Antibody side chains at the surface of a Nocardia enoyl-ACP reductase-like protein

The binder, an antibody Fv, covers a patch of β-strands and adjoining loops on an enoyl-ACP reductase-like protein from Nocardia. This surface combines arginines, aliphatic side chains and exposed backbone. All structures and outcomes described here are computed predictions, with no experimental test behind them.

Target sequence: MTTMRGVCEHTEGKHFTVNAIDPGAGLRRAFDGKLFEEVPPFTVLGAQIQAPDLDALHGACTFTGTVGPQQLSMVFDSATRISGHIVPALDREWALAGEGYWRAEF

Starting Fv: VH: EVQLVESGGGLVQPGGSLRLSCATSGFTFSKYSMSWVRQAPGKGLVWIGEVKPDGSKINYTPSLKDQFTISRDNAKNTLYLQMNSLRAEDTAVYYCTRSRGEDDHSFSTQLAYWGQGTLVTVSS VL: DIQMTQSPSSLSASVGDRVTITCRASQDILVFLNWYQQKPGKAPKLLIYYAKKLQSGVPSRFSGSGSGTDFTFTISSLQPEDIATYYCQQDVLYPFTFGQGTKLEIK

A model of the two together, with the target as the first chain:
């Protein structure tokens, strides 16, 4: 189990990103993905990312979860989990689902 | 009102030990991460370590890990720092700090509340 | 450990001046950068977190910017009560290291 800090962003359309710093070598891990359905914009500035191991943050993944009114909670098919407080708050809880790709940036 | 009050500082000889306490009030202690930071006279801030709300994980600056032990007693709303094998370079004001927010959905590691500090002097 | 380097180490400025302090991280820290103010004889005070978010009760003349490795702290119009030492700190990876500090004085 590896726990790290990151930022989640959804600012327009269906585009969804995660950036995290893994504790090994201090590498940036980036997820670039898309939502299957639109939700209102949100950001998580201090996301908690819990991965079974760093290999879970590699390659194609799908995810499901919820966002709002005040928090994000999601899980990837690799068993990686992301949680955190969203900004801005949303009017209700929204379902999240999508897909994308994790990569390491050197 | 959030209050953090350090105690237990004083004069100690090299090689000695000292236990610092931080009594807290005005918030639900068991919901917040707590940290120790020190500052040698005329010098900058040095992060010592952090203990998670339930005491389950403690993180240290690696060079201090063998010498210092952080603990908390949630029943007494008190944070502790055990310092062993003290040397002259450990002379500093030691600050108790609390995280900005609860550690429930996001990391909250910003040091938003600080005590007034307690001075530890290591000298023959 | 991530090293945090502040510039300048000290500066003097006049009341009303715009003051800029920089902080460079030895590796990518995303936006996980905090700024603290420490007045003489007092404990530090959190001013800015997540590189640019103002802590509650902090005057709007204080601001922060940057991401990655290069960060800037700005006082838009210096006030007499802003005499202090300012510290940056990263909190992305343990240990959560501070910069060496920047001492700000009024001319």
């Amino acid at each position: 189990m590896t726990t790290m800090r990151g930022v989640c962003e959804h600012t327009e359309g269906k585009h969804f990103t995660v950036n995290a710093i893994d504790p090994g070598a201090g590498l940036r891990r980036a997820f670039d993905g898309k939502l299957f359905e639109e939700v209102p914009p949100f950001t998580v500035l201090g996301a908690q990312i819990q991965a079974p191991d760093l290999d879970a943050l590699h390659g194609a993944c799908t995810f499901t979860g919820t966002v709002g009114p005040q928090q994000l909670s999601m899980v990837f098919d690799s068993a990686t989990r992301i949680s955190g407080h969203i900004v801005p708050a949303l009017d209700r809880e929204w379902a999240l689902a999508g897909e994308g790709y994790w990569r390491a940036e050197f | 009102e959030v209050q953090l009050v350090e105690s237990g500082g004083g004069l100690v000889q090299p090689g000695g030990s000292l236990r610092l306490s931080c009594a807290t009030s005005g918030f639900t202690f068991s919901k917040y991460s707590m940290s120790w930071v020190r500052q040698a006279p005329g010098k900058g801030l040095v992060w010592i370590g952090e203990v998670k709300p339930d005491g389950s994980k403690i993180n240290y600056t690696p060079s201090l890990k063998d010498q210092f032990t952080i603990s908390r007693d949630n029943a007494k709303n008190t944070l502790y720092l055990q310092m062993n094998s003290l040397r002259a370079e450990d002379t500093a004001v030691y600050y108790c700090t609390r995280s900005r927010g609860e550690d429930d959905h996001s990391f909250s590691t910003q040091l938003a509340y600080w005590g007034q500090g307690t001075l530890v002097t290591v000298s023959s | 450990d991530i090293q945090m380097t502040q510039s300048p180490s000290s500066l003097s400025a006049s009341v009303g001046d715009r003051v800029t302090i920089t902080c460079r991280a030895s590796q990518d820290i995303l936006v996980f950068l905090n700024w603290y103010q420490q007045k003489p004889g007092k404990a530090p005070k959190l001013l800015i977190y997540y590189a640019k978010k103002l802590q509650s009760g902090v005057p709007s003349r204080f601001s922060g910017s940057g991401s990655g490795t290069d960060f800037t702290f700005t006082i838009s119009s210096l006030q007499p009560e802003d005499i202090a030492t300012y510290y940056c700190q990263q909190d992305v990876l343990y240990p959560f290291t501070f910069g060496q500090g920047t001492k700000l004085e009024i001319k």

The prefixes H: and L: mark the binder's heavy and light chains, and target residues have no prefix. Numbering is sequential along each chain and follows no antibody scheme.

Initially, Arg5 forms a salt bridge with L:Asp91, hydrogen-bonds to H:Thr109 and lies against H:Phe107 and L:Phe32. Arg28 pairs with L:Asp28. Ile21 meets L:Leu30, L:Val92 and L:Leu93, while L:Tyr50 covers Leu45 and Gly46. Each variant is built from and compared with the reference, the best design so far.

1. H:S106K + L:F32Y ranks far worse than the starting design. The small serine hydrogen-bonds to the backbone of Gly46 and His85, whereas the long lysine only grazes the target. Tyrosine gains hydrogen bonds to the Gly6 and Leu45 backbone but gives up phenylalanine's packing against Val7, Leu45 and Gly46. Either loss could be responsible.

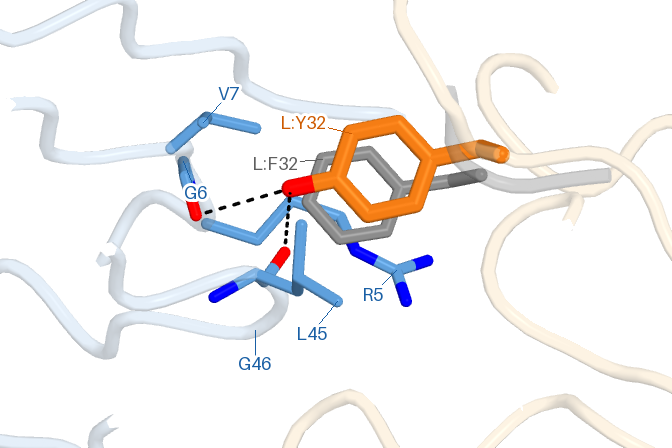
L:F32Y beside Arg5, Gly6, Val7 and Leu45, with the old side chain gray, the new one orange and target residues blue. Each close-up shows one of several predicted models, with close polar atoms joined by dashes; the discussion ignores those that don't recur across predictions.

2. L:D28V + L:Y50Q + L:L93T is predicted to bind much worse. Valine touches Arg28 but cannot form the salt bridge, glutamine keeps Leu45 but loses Gly46, and threonine scarcely reaches Ile21 and Pro23, where leucine packs. Charge pairing and nonpolar coverage decline together.

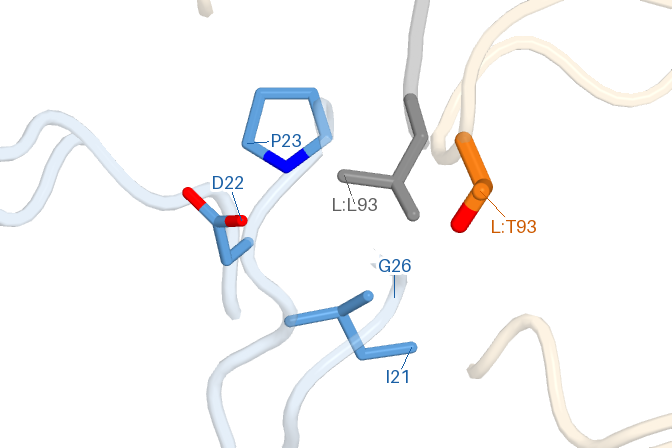
L:L93T near Ile21, Asp22, Pro23 and Gly26.

3. L:V92S + L:L93V leaves the ranking about the same and is not kept. Both smaller side chains withdraw from Ile21, and position 93 exchanges Pro23 for Gly26. H:Phe107 picks up Pro23 and L:Asp28 engages Arg28 more closely, which may compensate.

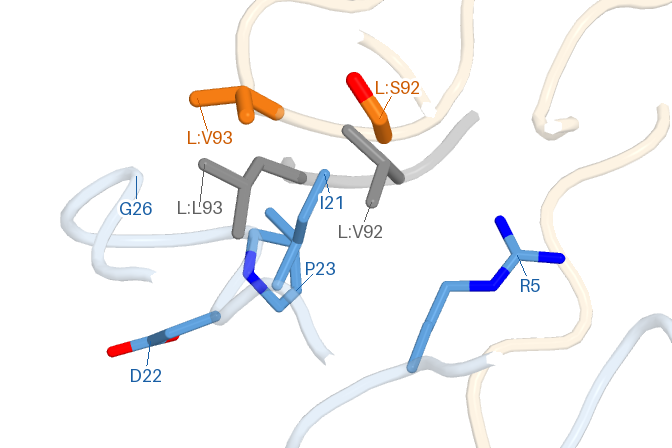
L:V92S + L:L93V with Ile21, Pro23 and Gly26.

4. With L:Q27E + L:K53L + L:D91S, the design ranks far worse. Leucine gains packing against Leu45, but glutamate loses glutamine's hydrogen bond to the Gly26 backbone, and serine loses the salt bridge and hydrogen bond to Arg5. The binder adopts a different pose, plausibly because it lacks that charged anchor.

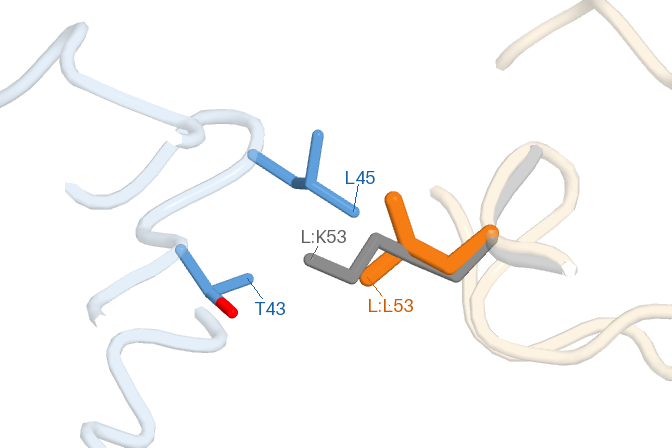
L:K53L near Thr43 and Leu45, with the old binder superposed on the new pose.

5. L:L30R + L:F32K + L:Y50F also ranks far worse. The binder cannot be placed reliably, so its new contacts are unknown. In the reference, L:Leu30 covers Asn19, Ala20 and Ile21, and L:Phe32 lies against Arg5. Cations may be poorly suited to nonpolar sites so near the target's arginines.

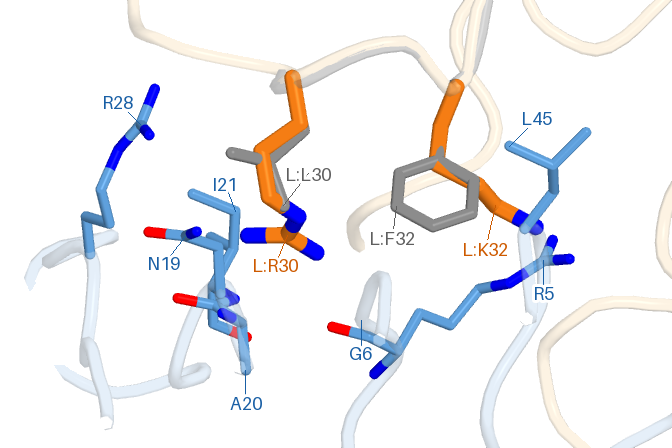
L:L30R + L:F32K, superposed on the earlier pose, near Arg5, Ile21 and Arg28.

6. Predicted binding is much worse for H:T109E + H:Q110L + L:L93H. Despite its complementary charge, glutamate hardly meets Arg5, losing threonine's hydrogen bond and packing. Leucine at 110 gives up a marginal contact with the same arginine, and histidine keeps Ile21 but no longer packs against Pro23.

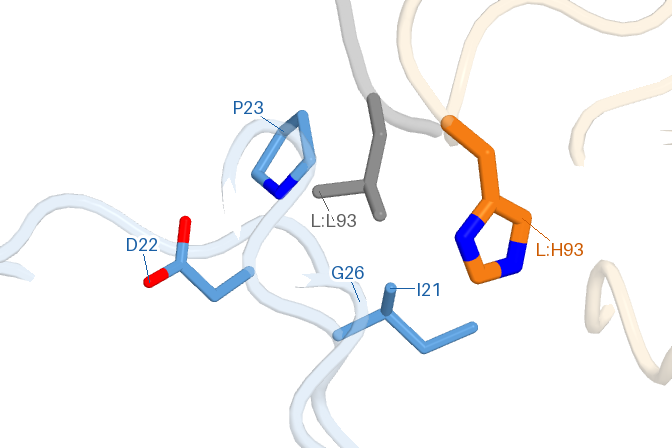
L:L93H beside Ile21, Asp22 and Pro23.

7. H:T109M + L:K53L + L:V92S ranks better and becomes the reference. Methionine lies against Arg5 without threonine's hydrogen bond, and its flexible nonpolar chain may suit the arginine's aliphatic stem. Leucine packs against Leu45, which lysine only brushes, while serine loosens the contact with Ile21. The two hydrophobic replacements are plausible contributors, although neither is tested alone.

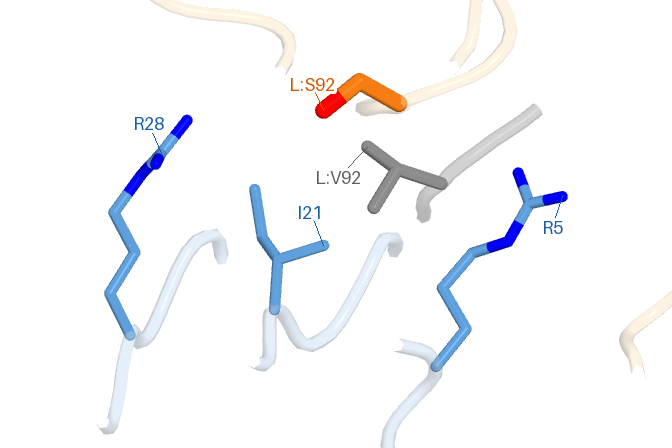
L:V92S with Arg5, Ile21 and Arg28.

8. L:D28G + L:F32L is predicted to bind far worse than the new reference. Glycine preserves the backbone hydrogen bond to Arg28 but removes the salt bridge. Leucine retains Arg5 while losing the ring's contacts with Gly6 and Ile21. The disturbance extends to H:Phe107, which loses Thr3, Met4 and its backbone hydrogen bond to Arg5.

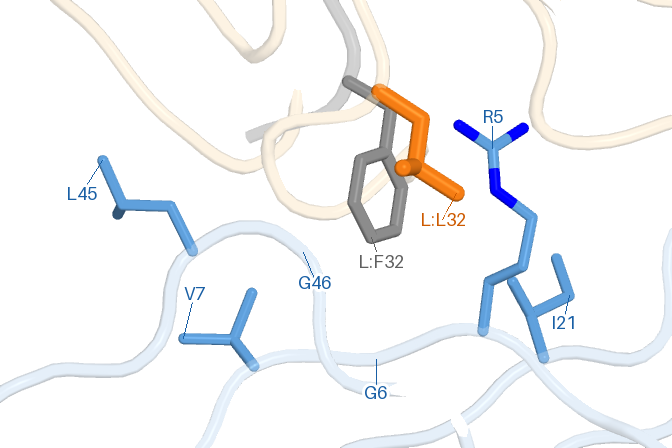
L:F32L near Arg5, Gly6 and Ile21.

9. H:H105I + L:L93V is predicted to bind better, and both substitutions are carried forward. Whereas histidine only skims Gln48, isoleucine packs against Gln71 and His85 and makes backbone hydrogen bonds with Ser83 and Gly84. A β-branched residue may favor the extended conformation needed beside this strand. Valine again trades Pro23 for Gly26; its presence in the neutral variant 3 points tentatively to isoleucine as the source of the gain.

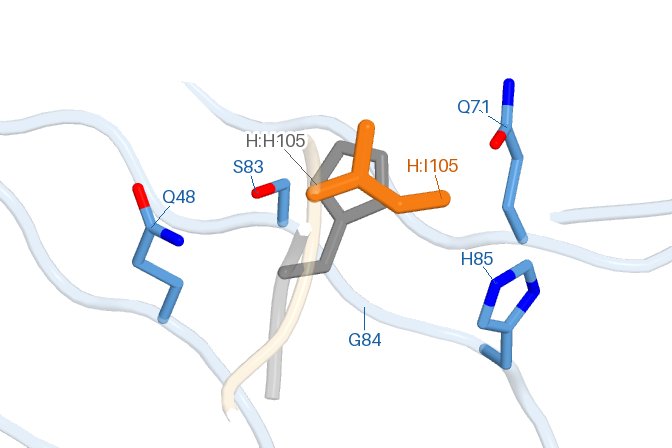
H:H105I beside Gln71, Ser83, Gly84 and His85.

10. H:I105H + L:L30F ranks far worse. Restoring histidine removes the packing and hydrogen bonds along the Ser83 strand, consistent with the reading of variant 9. The bulkier phenylalanine exchanges Val7 for Arg28 and may add to the penalty.

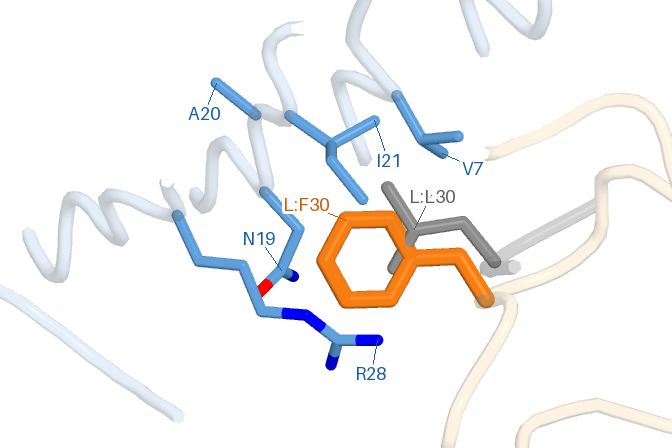
L:L30F with Val7, Asn19, Ile21 and Arg28.

11. H:F107Y + L:L30I + L:K52R ranks worse. Tyrosine keeps phenylalanine's contacts and adds Met4 and Gln48, isoleucine trades Ala20 for Arg28, and arginine meets Leu45 as lysine does. Although L:Val31 loses Leu45, the contacts do not clearly explain the decline.

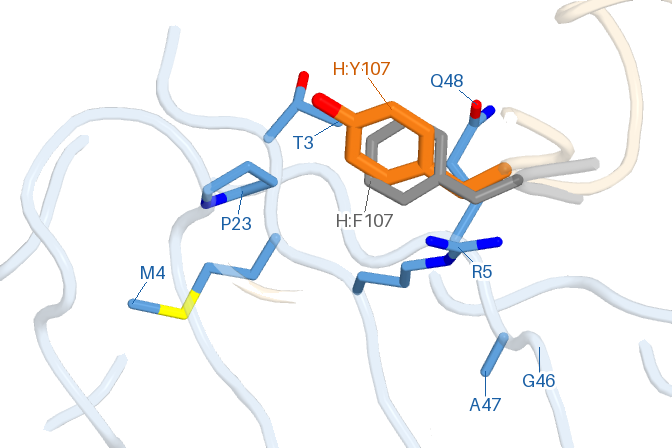
H:F107Y near Thr3, Met4, Arg5 and Gln48.

12. For L:F32I + L:Y50F, predicted binding is far worse. Isoleucine holds Arg5 but loses Gly6, while phenylalanine covers Leu45 and Gly46 just as tyrosine does. These small differences do not account for so large a drop; branching at 32 or the missing hydroxyl at 50 may matter.

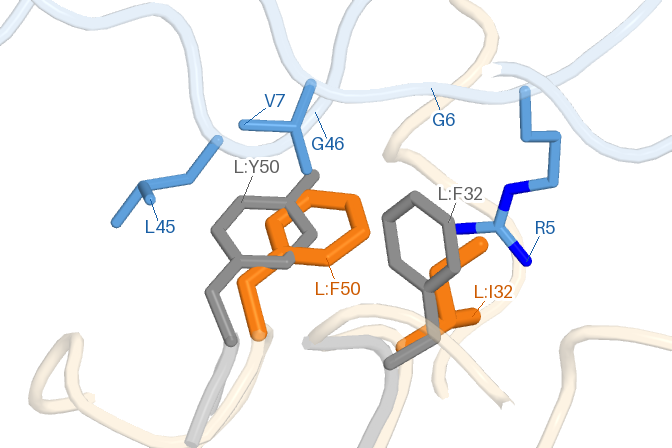
L:F32I + L:Y50F beside Arg5, Gly6, Leu45 and Gly46.

13. L:F32D + L:Y50W + L:L53N ranks much worse. No dependable binding geometry emerges. Polar residues replace the nonpolar ones that cover Arg5, Gly6 and Leu45, and position 50 receives a larger ring, so desolvation and crowding are both possible costs.

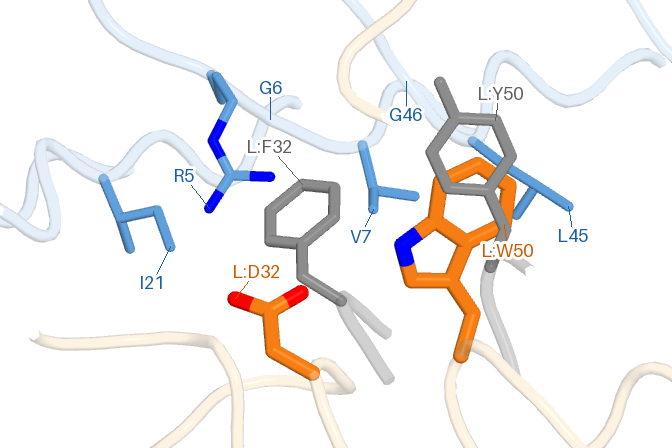
L:F32D + L:Y50W with Arg5, Gly6, Leu45 and Gly46.

14. L:Y50L + L:S92F likewise ranks far worse. Its placement is too uncertain to assign contacts. Leucine removes the flat ring over Leu45 and Gly46, and phenylalanine may be too large for the space serine occupies near Ile21 and Pro23.

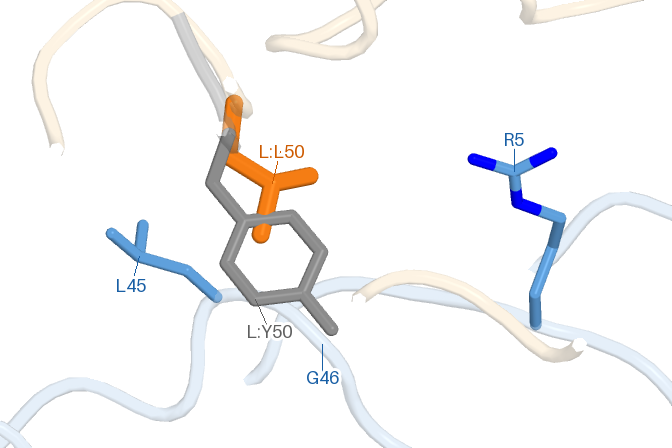
L:Y50L near Arg5, Leu45 and Gly46.

15. L:D28S + L:F32I + L:Y50M is predicted to bind much worse. A backbone hydrogen bond replaces the salt bridge to Arg28, isoleucine scarcely reaches Arg5, and methionine makes only glancing contact with Leu45 and Gly46. The light chain thus loosens at each substituted site.

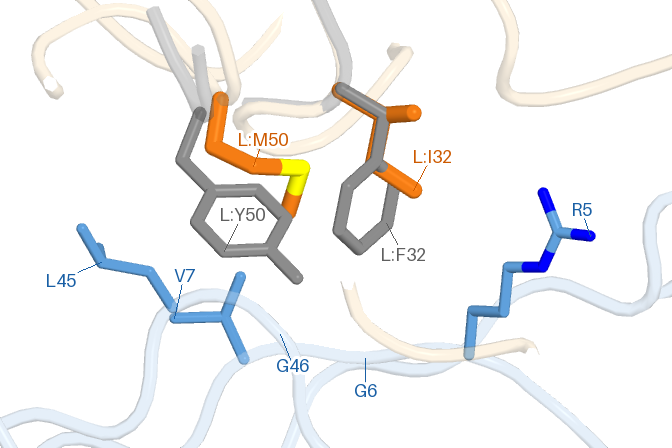
L:F32I + L:Y50M beside Arg5, Leu45 and Gly46.

16. H:S99T + H:S108D + L:F32L ranks better and is adopted. Neither heavy-chain position contacts the target steadily before or after, and leucine keeps Arg5 while losing Gly6. Elsewhere, H:Asp104 gains a backbone hydrogen bond to Gln48, L:Asp28 gains one to Arg28, and H:Ile105 packs against Ser83. The heavy-chain substitutions may act indirectly by shaping CDR-H3. Since L:F32L also occurs in variant 8, it appears tolerable in this setting but cannot be credited with the gain.

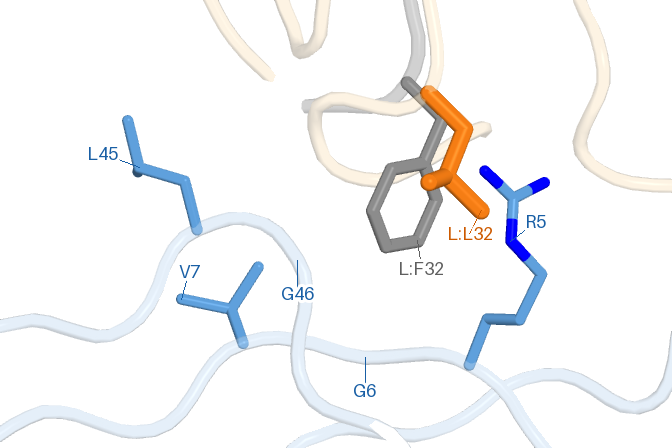
L:F32L with Arg5, Gly6, Val7 and Leu45.

Variant 16 is the best design overall and ranks far better than the start. It carries H:S99T + H:H105I + H:S108D + H:T109M + L:F32L + L:K53L + L:V92S + L:L93V, and its interface is predicted with confidence.

Final Fv: VH: EVQLVESGGGLVQPGGSLRLSCATSGFTFSKYSMSWVRQAPGKGLVWIGEVKPDGSKINYTPSLKDQFTISRDNAKNTLYLQMNSLRAEDTAVYYCTRTRGEDDISFDMQLAYWGQGTLVTVSS VL: DIQMTQSPSSLSASVGDRVTITCRASQDILVLLNWYQQKPGKAPKLLIYYAKLLQSGVPSRFSGSGSGTDFTFTISSLQPEDIATYYCQQDSVYPFTFGQGTKLEIK

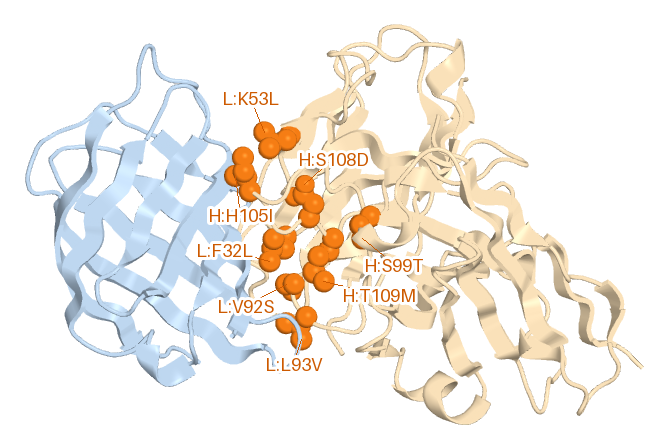
The final complex, with the target pale blue, the binder pale orange and side chains that differ from the start as orange spheres.

The predictions favor an aspartate for each target arginine: L:Asp91 for Arg5 and L:Asp28 for Arg28. Around Arg5 they favor nonpolar packing from H:Phe107, H:Met109 and phenylalanine or, in the final setting, leucine at L:32. Aliphatic side chains suit H:105, along the strand from Ser83 to His85, and L:30, over Asn19 to Ile21. Leu45 is best covered by L:Tyr50 and L:Leu53, while small residues suffice at L:92 and L:93.

The predictions disfavor variants that remove either salt bridge, replace L:Tyr50 or L:Leu30, put a polar residue or isoleucine at L:32, or add bulk at H:106 or L:92. Because every variant combines substitutions, these preferences are firmer for the combinations than for any single position.